The target was a DUF6843 domain-containing protein from Bacillales.

Target sequence, possibly a single domain: MLIVNSGSPDFRAINYYLPKEFEGCAVILYNQKDASPLTISNDKEIDIIFDENGFFKTSSPKDFGWQSEDDSGYHKANYFSGGTPLAKKDIHSHNSGSYGGDNAEDIQHESISVKTKDACQADLVINIIENNLK

Starting nanobody, numbered sequentially along the chain: QVQLQESGGGLVQAGGSLRLSCAASGSLLSINATGWYRQAPGKEREFVATITTGGRTLYADSVKGRFTISRDNAKNTVYLQMNSLKPEDTAVYYCAVYVRNPDDPRTSTIYWGQGTQVTVSS

Modelled complex:
């Protein structure tokens, strides 16, 4: 009899730590050579800790820690502000995409609209990314 | 006042291609960016792609690699080339033009087109 151990996920949840009283558009940049990599904690969780402006960058790819194709990308996401869990209603959107242009490297990113509906307008997201690439 | 002309929608078989166009006109426009959103029946409107006047692009993950946004500066027209279309791309596609506010140039007002239907059949 073969005991089949289904592959364990590399992580169970991603924790997004926003600053106290943050409101607006939070942005994550991936694949940034000068940034620290993501890590998986002993509890099998990934922590993303935003700075005062709601910005975070990492050298890790956006699919860091994703398992086989069977995972479909579904993972628990927990959101905090100043260490206190945010209500589900306070996260109006959480989107991912890529930024690019002529001769520019594609930059994988995520944007989170916190407490304000439509806080992450596309021109603002582009401006945030560009200001943090310098 | 901003006026938008959208074109290029229609019915296409899965795997096919369509090209959407959006031209913006009006006096004293200060356009930052032009892009596309889409709304399928029963769903919230979702972002598709945006291009700035400087040529920087932003794509949603769901369309990256299949859709290409481009700008013809001579015609003030933005195009969305949609390749490898899937039934889940079926939606009304709205042009969105970001116009810099004259009283506060750090912010923009979004002007929306009337929308064009894209239907992808299997």
């Amino acid at each position: 009899m073969l005991i089949v151990n289904s592959g364990s996920p590399d992580f169970r949840a991603i924790n997004y730590y926003l600053p106290k009283e943050f409101e607006g558009c939070a942005v994550i940049l991936y694949n940034q050579k000068d940034a620290s990599p993501l890590t998986i904690s002993n509890d099998k969780e990934i922590d993303i800790i935003f700075d005062e402006n709601g910005f975070f960058k990492t050298s890790s790819p956006k699919d860091f820690g994703w398992q086989s194709e069977d995972d479909s990308g579904y993972h628990k996401a927990n959101y905090f502000s100043g260490g206190t869990p945010l209500a589900k209603k306070d996260i109006h959107s959480h989107n991912s995409g890529s930024y690019g242009g002529d001769n520019a490297e594609d930059i994988q990113h995520e944007s989170i609209s916190v407490k304000t509906k439509d806080a992450c307008q596309a021109d603002l997201v582009i401006n945030i990314i560009e200001n943090n690439l310098k | 006042q901003v006026q938008l002309q959208e074109s290029g929608g229609g019915l296409v078989q899965a795997g096919g291609s369509l090209r959407l166009s959006c031209a913006a006109s009006g006096s004293l426009l200060s356009i930052n960016a032009t892009g596309w959103y889409r709304q399928a029946p029963g769903k919230e409107r979702e972002f598709v792609a945006t291009i700035t006047t400087g040529g920087r692009t932003l794509y949603a993950d769901s369309v990256k690699g299949r859709f290409t946004i481009s700008r013809d500066n001579a015609k003030n027209t933005v195009y969305l080339q949609m390749n490898s279309l899937k039934p889940e791309d079926t939606a009304v596609y709205y042009c969105a033009v970001y116009v810099r506010n004259p009283d506060d140039p750090r912010t923009s007002t979004i002007y929306w087109g009337q929308g064009t239907q894209v239907t992808v059949s299997s």

All structures and binding effects described here were computed, and none was measured.

## Trial 1: S108Y

Binder S108, in CDR3, formed a hydrogen bond with the target's helical residue D123. The S108Y variant was predicted to be a much weaker binder than its parent, the starting design. It had no reliable bound pose from which to read contacts. Tyrosine keeps a hydroxyl but holds it much farther from the backbone, so it probably could not replace serine's short bond.

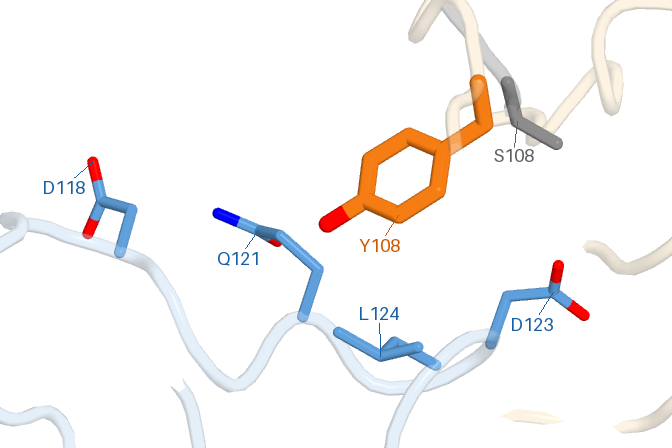
S108Y near target Q121, D123 and L124, with the old side chain gray, the new one orange and target residues blue. Throughout, dashed lines are the polar contacts of just the one model drawn; the text counts only contacts that most of the models share.

## Trial 2: Y98V

Binder Y98, also in CDR3, rested against target D123. The predicted effect of Y98V on binding was strongly detrimental, and the model found no dependable placement for the variant. Valine branches close to the backbone and offers no polar group, which may have suited this acidic neighbor poorly.

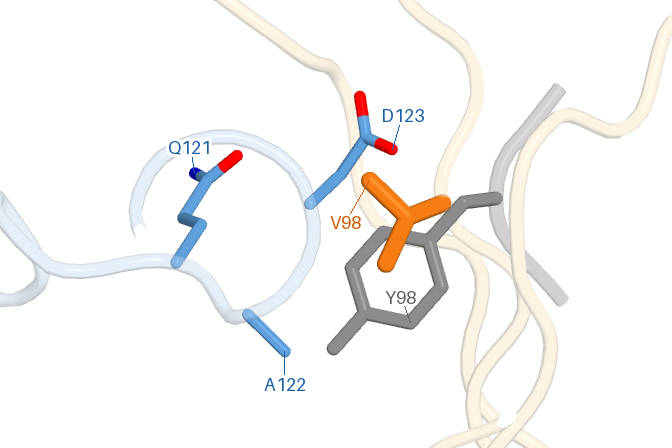
Y98V with target Q121, A122 and D123.

## Trial 3: T57M

Binder T57, in CDR2, paired backbone to backbone with target G100 and made a further hydrogen bond to that glycine's backbone. Introducing T57M sharply lowered the predicted affinity. The bound pose became uncertain, leaving the cause open. A flexible methionine may have supported the backbone pairing less well.

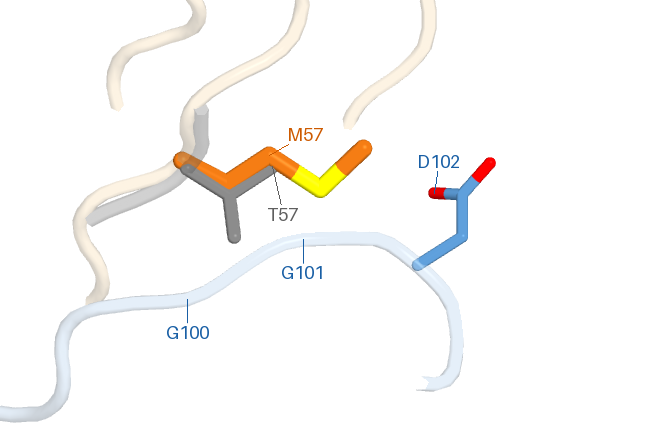
T57M beside target G100, G101 and D102.

## Trial 4: N32M and Y98F

Binder N32, in CDR1, only grazed target D123, while binder Y98 lay against it. After N32M and Y98F, the model showed a loss in affinity relative to the parent. No trustworthy pose emerged. Both edits removed polar groups near an aspartate, a plausible cost, but their separate effects could not be distinguished.

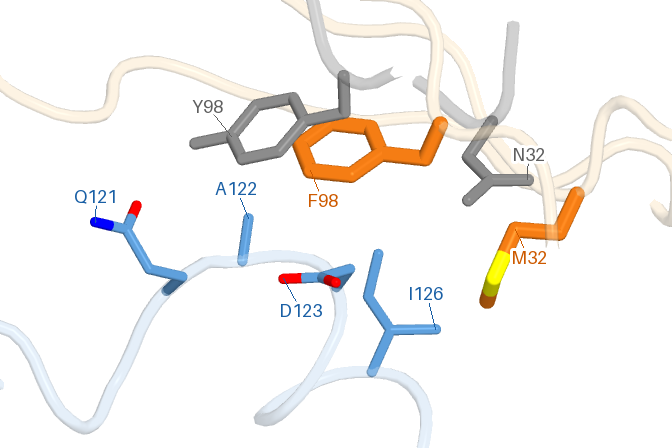
N32M and Y98F with target Q121, A122, D123 and I126.

## Trial 5: T52N

Binder T52, in CDR2, leaned on I126 in the target's helix. With T52N, predicted binding improved, and the variant became the parent.

The asparagine still touched I126, while the binder's framework residue D61 lost a backbone hydrogen bond with target S96. These contacts did not explain the gain, although the edit did put an amide, able to donate hydrogen bonds, in the neighborhood of target E130.

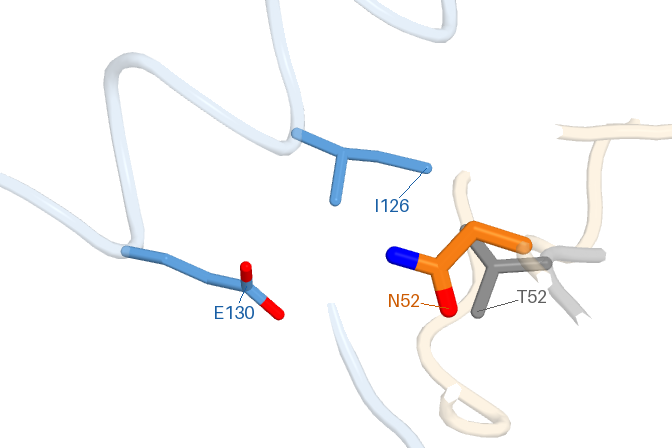
T52N with target I126 and E130.

## Trial 6: R56N

Binder R56, in CDR2, lay against target Y99 and formed a salt bridge with target E130. The R56N variant was predicted to be a stronger binder than the parent and was carried forward, together with T52N.

N56 touched and hydrogen-bonded to both Y99 and E130, and binder N52 gained its own hydrogen bond to E130. Two short amides now shared one carboxylate. This compact network probably outweighed the salt bridge, which had required holding a long, flexible arginine in place.

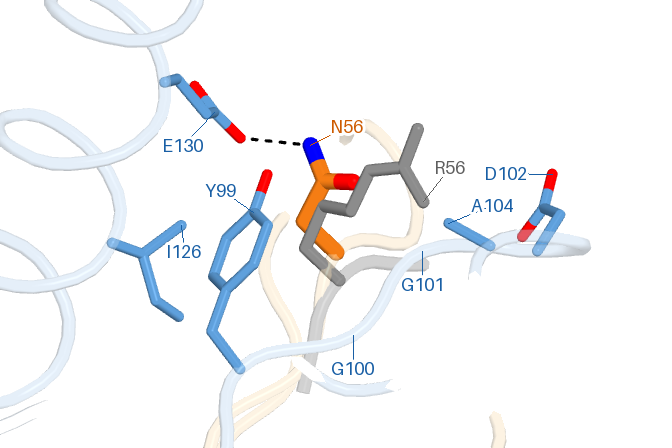
R56N among target Y99, D102, I126 and E130.

## Trial 7: A33P

Binder A33, in CDR1, made only marginal contact with target D123. The effect of A33P on predicted binding was detrimental.

The proline pressed against D123, and binder I110 gained contact with target Q121, but binder N56 no longer packed against target E130. Proline restricts the backbone and removes its amide hydrogen, so it may have shifted the neighboring loops at a cost the added contacts did not repay.

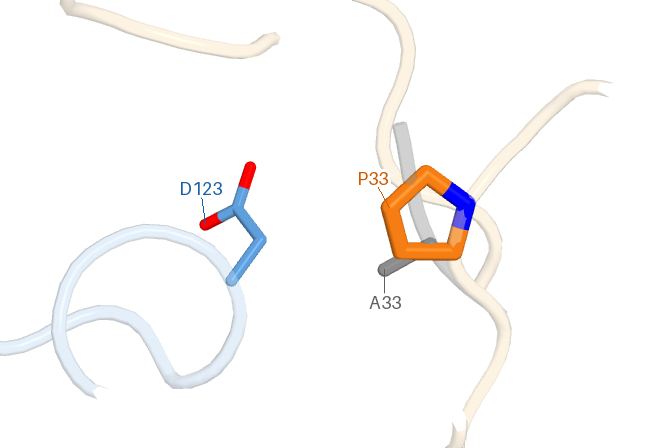
A33P next to target D123.

## Trial 8: N56I and Y59S

Binder N56 hydrogen-bonded to target Y99 and E130, and binder Y59, also in CDR2, paired with the backbone of target S98. Introducing N56I and Y59S lowered the predicted affinity.

S59 preserved the backbone pairing. I56 touched target Y99 and I126 but made no hydrogen bonds, and binder N52 lost its bond to E130. The binder's framework residue K64 also came away from target S98 and D106. The broken polar network was a likely cause, though this trial alone could not apportion the loss.

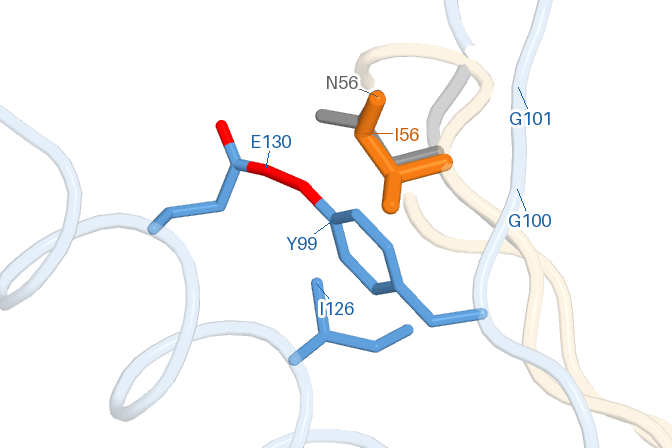
N56I with target Y99, I126 and E130.

## Trial 9: N52S and N56R

Binder N52 and N56 both hydrogen-bonded to target E130, with N52 also touching target I126 and N56 bonding to target Y99. After N52S and N56R, the binder was expected to have less affinity than the parent.

S52 stayed against I126 but did not bond to E130. R56 restored the salt bridge, bonded to Y99 and touched all three target residues. As in trial 6, the paired amides appeared to serve the glutamate better than an arginine did.

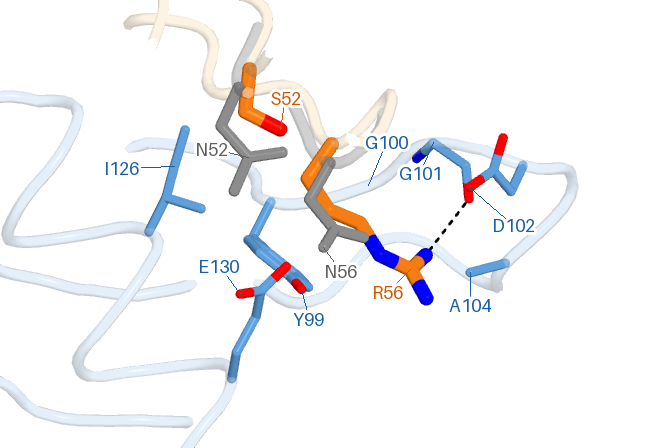
N52S and N56R with target Y99, I126 and E130.

## Trial 10: N32T and T107V

In this parent, binder N32 hydrogen-bonded to target D123, and binder T107, in CDR3, only brushed target Q121. With N32T and T107V, predicted binding held roughly steady, and the parent was retained.

T32 kept the bond to D123, V107 remained peripheral, and binder A33 settled against D123. Threonine's hydroxyl could apparently stand in for the amide as a hydrogen-bond donor.

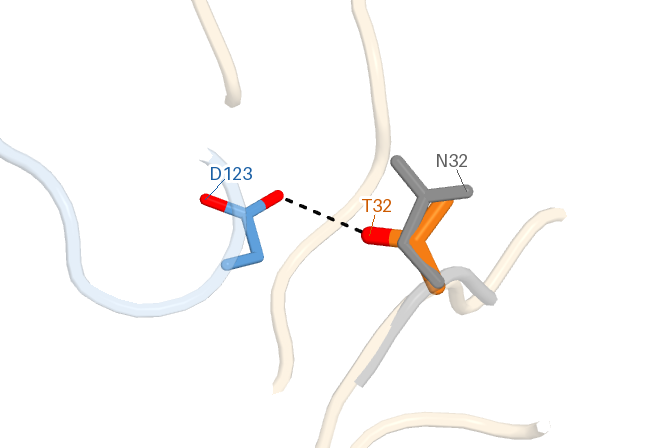
N32T beside target D123.

## Trial 11: N56I

Binder N56, which touched and bonded to target Y99 and E130, was now edited alone. The N56I variant was predicted to be a far weaker binder than the parent.

Isoleucine again lay against target Y99 and I126, and binder N52 again lost its bond to E130. Nonpolar contact thus seemed a poor exchange for hydrogen bonds to the glutamate. N56I was sufficient to cause a loss without Y59S, though why the pair in trial 8 fared less badly was unclear.

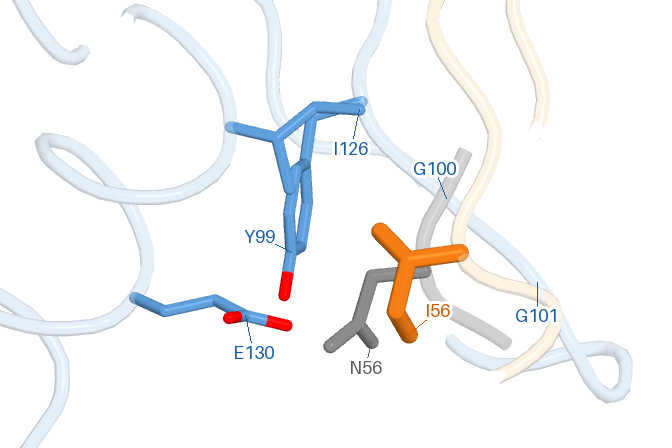
N56I near target Y99, I126 and E130.

## Trial 12: T50S and L58A

Binder T50, in CDR2, touched target A122. Its neighbor L58 sat among target Y99, H109, A122, V125 and I126, spanning strands and helix. The combined effect of T50S and L58A on predicted binding was severely detrimental.

The variant could not be positioned with confidence. Both edits removed nonpolar bulk, probably leaving this largely hydrophobic patch underfilled.

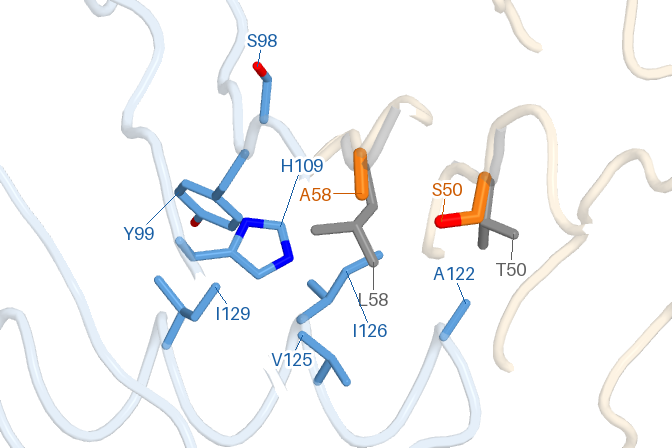
T50S and L58A, laid onto the parent's pose, with target Y99, H109, A122, V125 and I126.

## Trial 13: T57Y and D104N

Binder T57 hydrogen-bonded to the backbone of target G100, whereas binder D104, in CDR3, had no persistent target contact. Introducing T57Y and D104N raised the predicted affinity, and both edits passed into the new parent.

Y57 kept the backbone pairing, gave up threonine's extra hydrogen bond and lay against target G100 and G101. Glycines leave the backbone exposed, offering a surface that a flat ring might cover better than the methionine of trial 3. Binder I110 gained contact with target Q121, while binder S108 lost a backbone hydrogen bond to it. N104 still made no steady contact, but removing a negative charge could have helped against an acidic target, so neither edit could be credited alone.

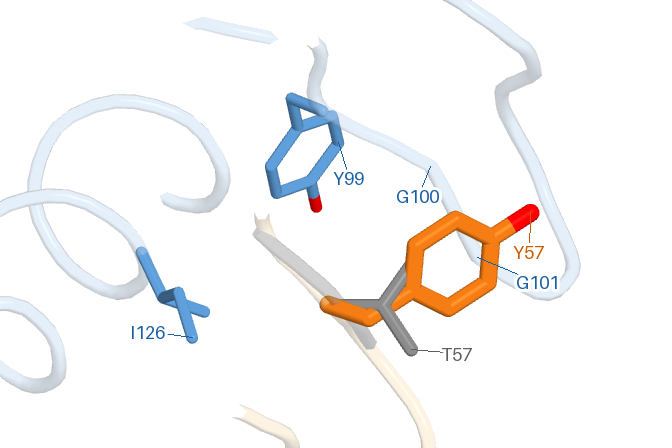
T57Y with target Y99, G100, G101 and I126.

## Trial 14: N56I

In the new parent, binder N56 touched target Y99 and E130 and hydrogen-bonded to the latter. After N56I, the model showed a drop in affinity.

I56 contacted target Y99 and I126, and binder N52 once more lost its bond to E130. The penalty was smaller than in trial 11, but its recurrence suggested that the polar network still mattered with tyrosine next door.

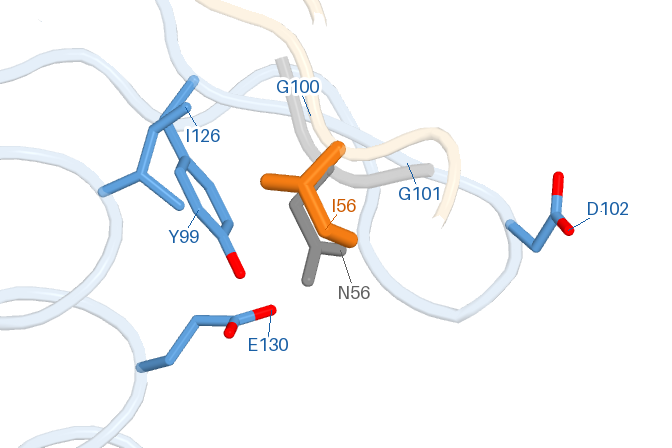
N56I among target Y99, G100, I126 and E130.

## Trial 15: Y98S

Binder Y98 still rested against target D123. With Y98S, predicted binding stayed about level with the parent, and the edit was not kept.

Serine maintained contact with D123. Binder N32 gained a hydrogen bond to target N127, while binder A33 and R100 gained contacts with target D123 and L124, respectively. The ring was therefore dispensable here, perhaps because its neighbors compensated. Serine shares a hydroxyl with tyrosine that valine and phenylalanine lack, hinting that polarity mattered, although those two were tried in an earlier parent and phenylalanine only alongside N32M.

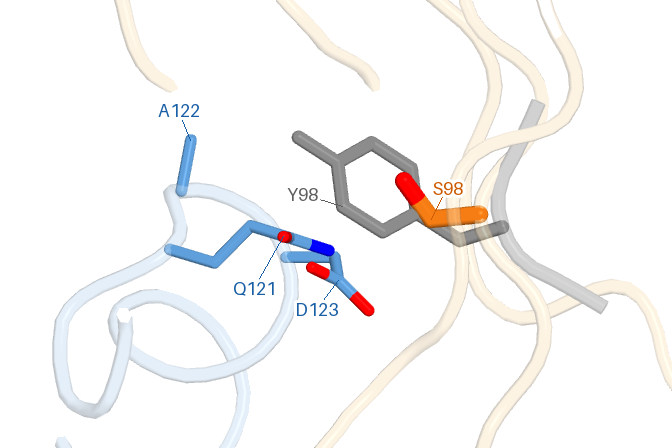
Y98S with target Q121, A122 and D123.

## Trial 16: L58A

Binder L58 nestled against target Y99, A122, V125 and I126. The L58A variant was predicted to be a weaker binder than the parent.

Alanine reached only I126. Binder T50 gained contact with that residue as binder N52 lost it, a rearrangement that apparently could not replace leucine's bulk. Shortening position 58 was thus costly even without T50S.

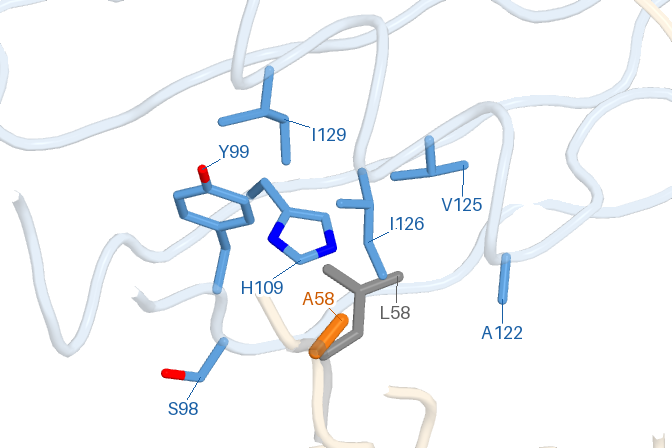
L58A facing target Y99, A122, V125 and I126.

## Trial 17: N56V

Binder N56 lay against target Y99 and shared target E130 with binder N52. The computed effect of N56V on binding was unfavorable.

Valine touched target Y99 and I126, and binder Y57 gained contact with Y99, but N52 lost both its I126 contact and its bond to E130. Since the smaller valine behaved much like isoleucine, the missing polar group was a likelier cause than excess size.

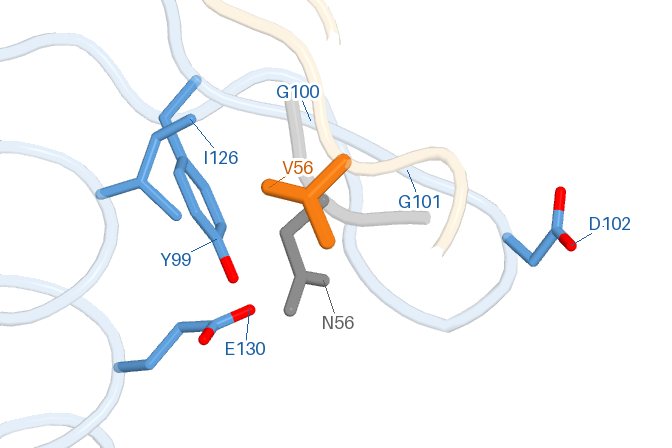
N56V with target Y99, I126 and E130.

## Trial 18: G55E

Binder G55, in CDR2, only skimmed target G100 and G101. Introducing G55E left the predicted affinity about the same, so the parent stood.

The glutamate brought a like charge near target D102. Binder A33 gained contact with target D123, and the hold on target Q121 shifted from binder I110 to a backbone hydrogen bond involving binder S108. Any repulsion may have been softened by water at the interface's edge.

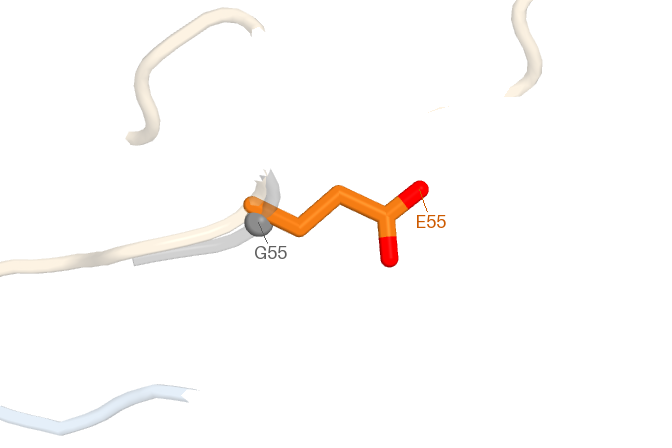
G55E, with no target residue close enough to be drawn.

## What the predictions favored

The best design came from trial 13 and carried T52N, R56N, T57Y and D104N. It was predicted to bind far better than the starting nanobody, with a confidently modelled interface.

Final sequence: QVQLQESGGGLVQAGGSLRLSCAASGSLLSINATGWYRQAPGKEREFVATINTGGNYLYADSVKGRFTISRDNAKNTVYLQMNSLKPEDTAVYYCAVYVRNPDNPRTSTIYWGQGTQVTVSS

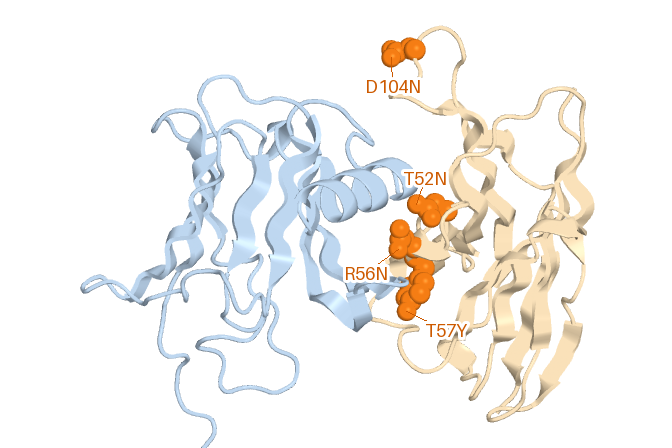
The final complex, with the target pale blue, the binder pale orange and side chains that differ from the start as orange spheres.

The predictions favored an interface carried mainly by CDR2. Binder position 58 needed a substantial hydrophobic side chain, here leucine, against target Y99, A122, V125 and I126, with binder F47 and T50 also covering A122. Binder positions 52 and 56 did best as paired asparagines bonding to target E130. Arginine at 56 was less favorable, and isoleucine or valine there broke the network.

Along the target's strand, binder positions 57 and 59 paired with the backbones of G100 and S98, flanked by framework contacts from binder D61 and K64. Tyrosine at 57, covering the target's glycines, was favored in combination with D104N, whereas methionine fared badly.

Around target D123, the predictions favored polar partners: serine at binder position 108, tyrosine or serine at 98, and asparagine or threonine at 32. They argued against tyrosine at 108, valine at 98, proline at 33 and shrinking the leucine at 58. Peripheral binder positions 55 and 107 tolerated the edits tried, with no predicted gain.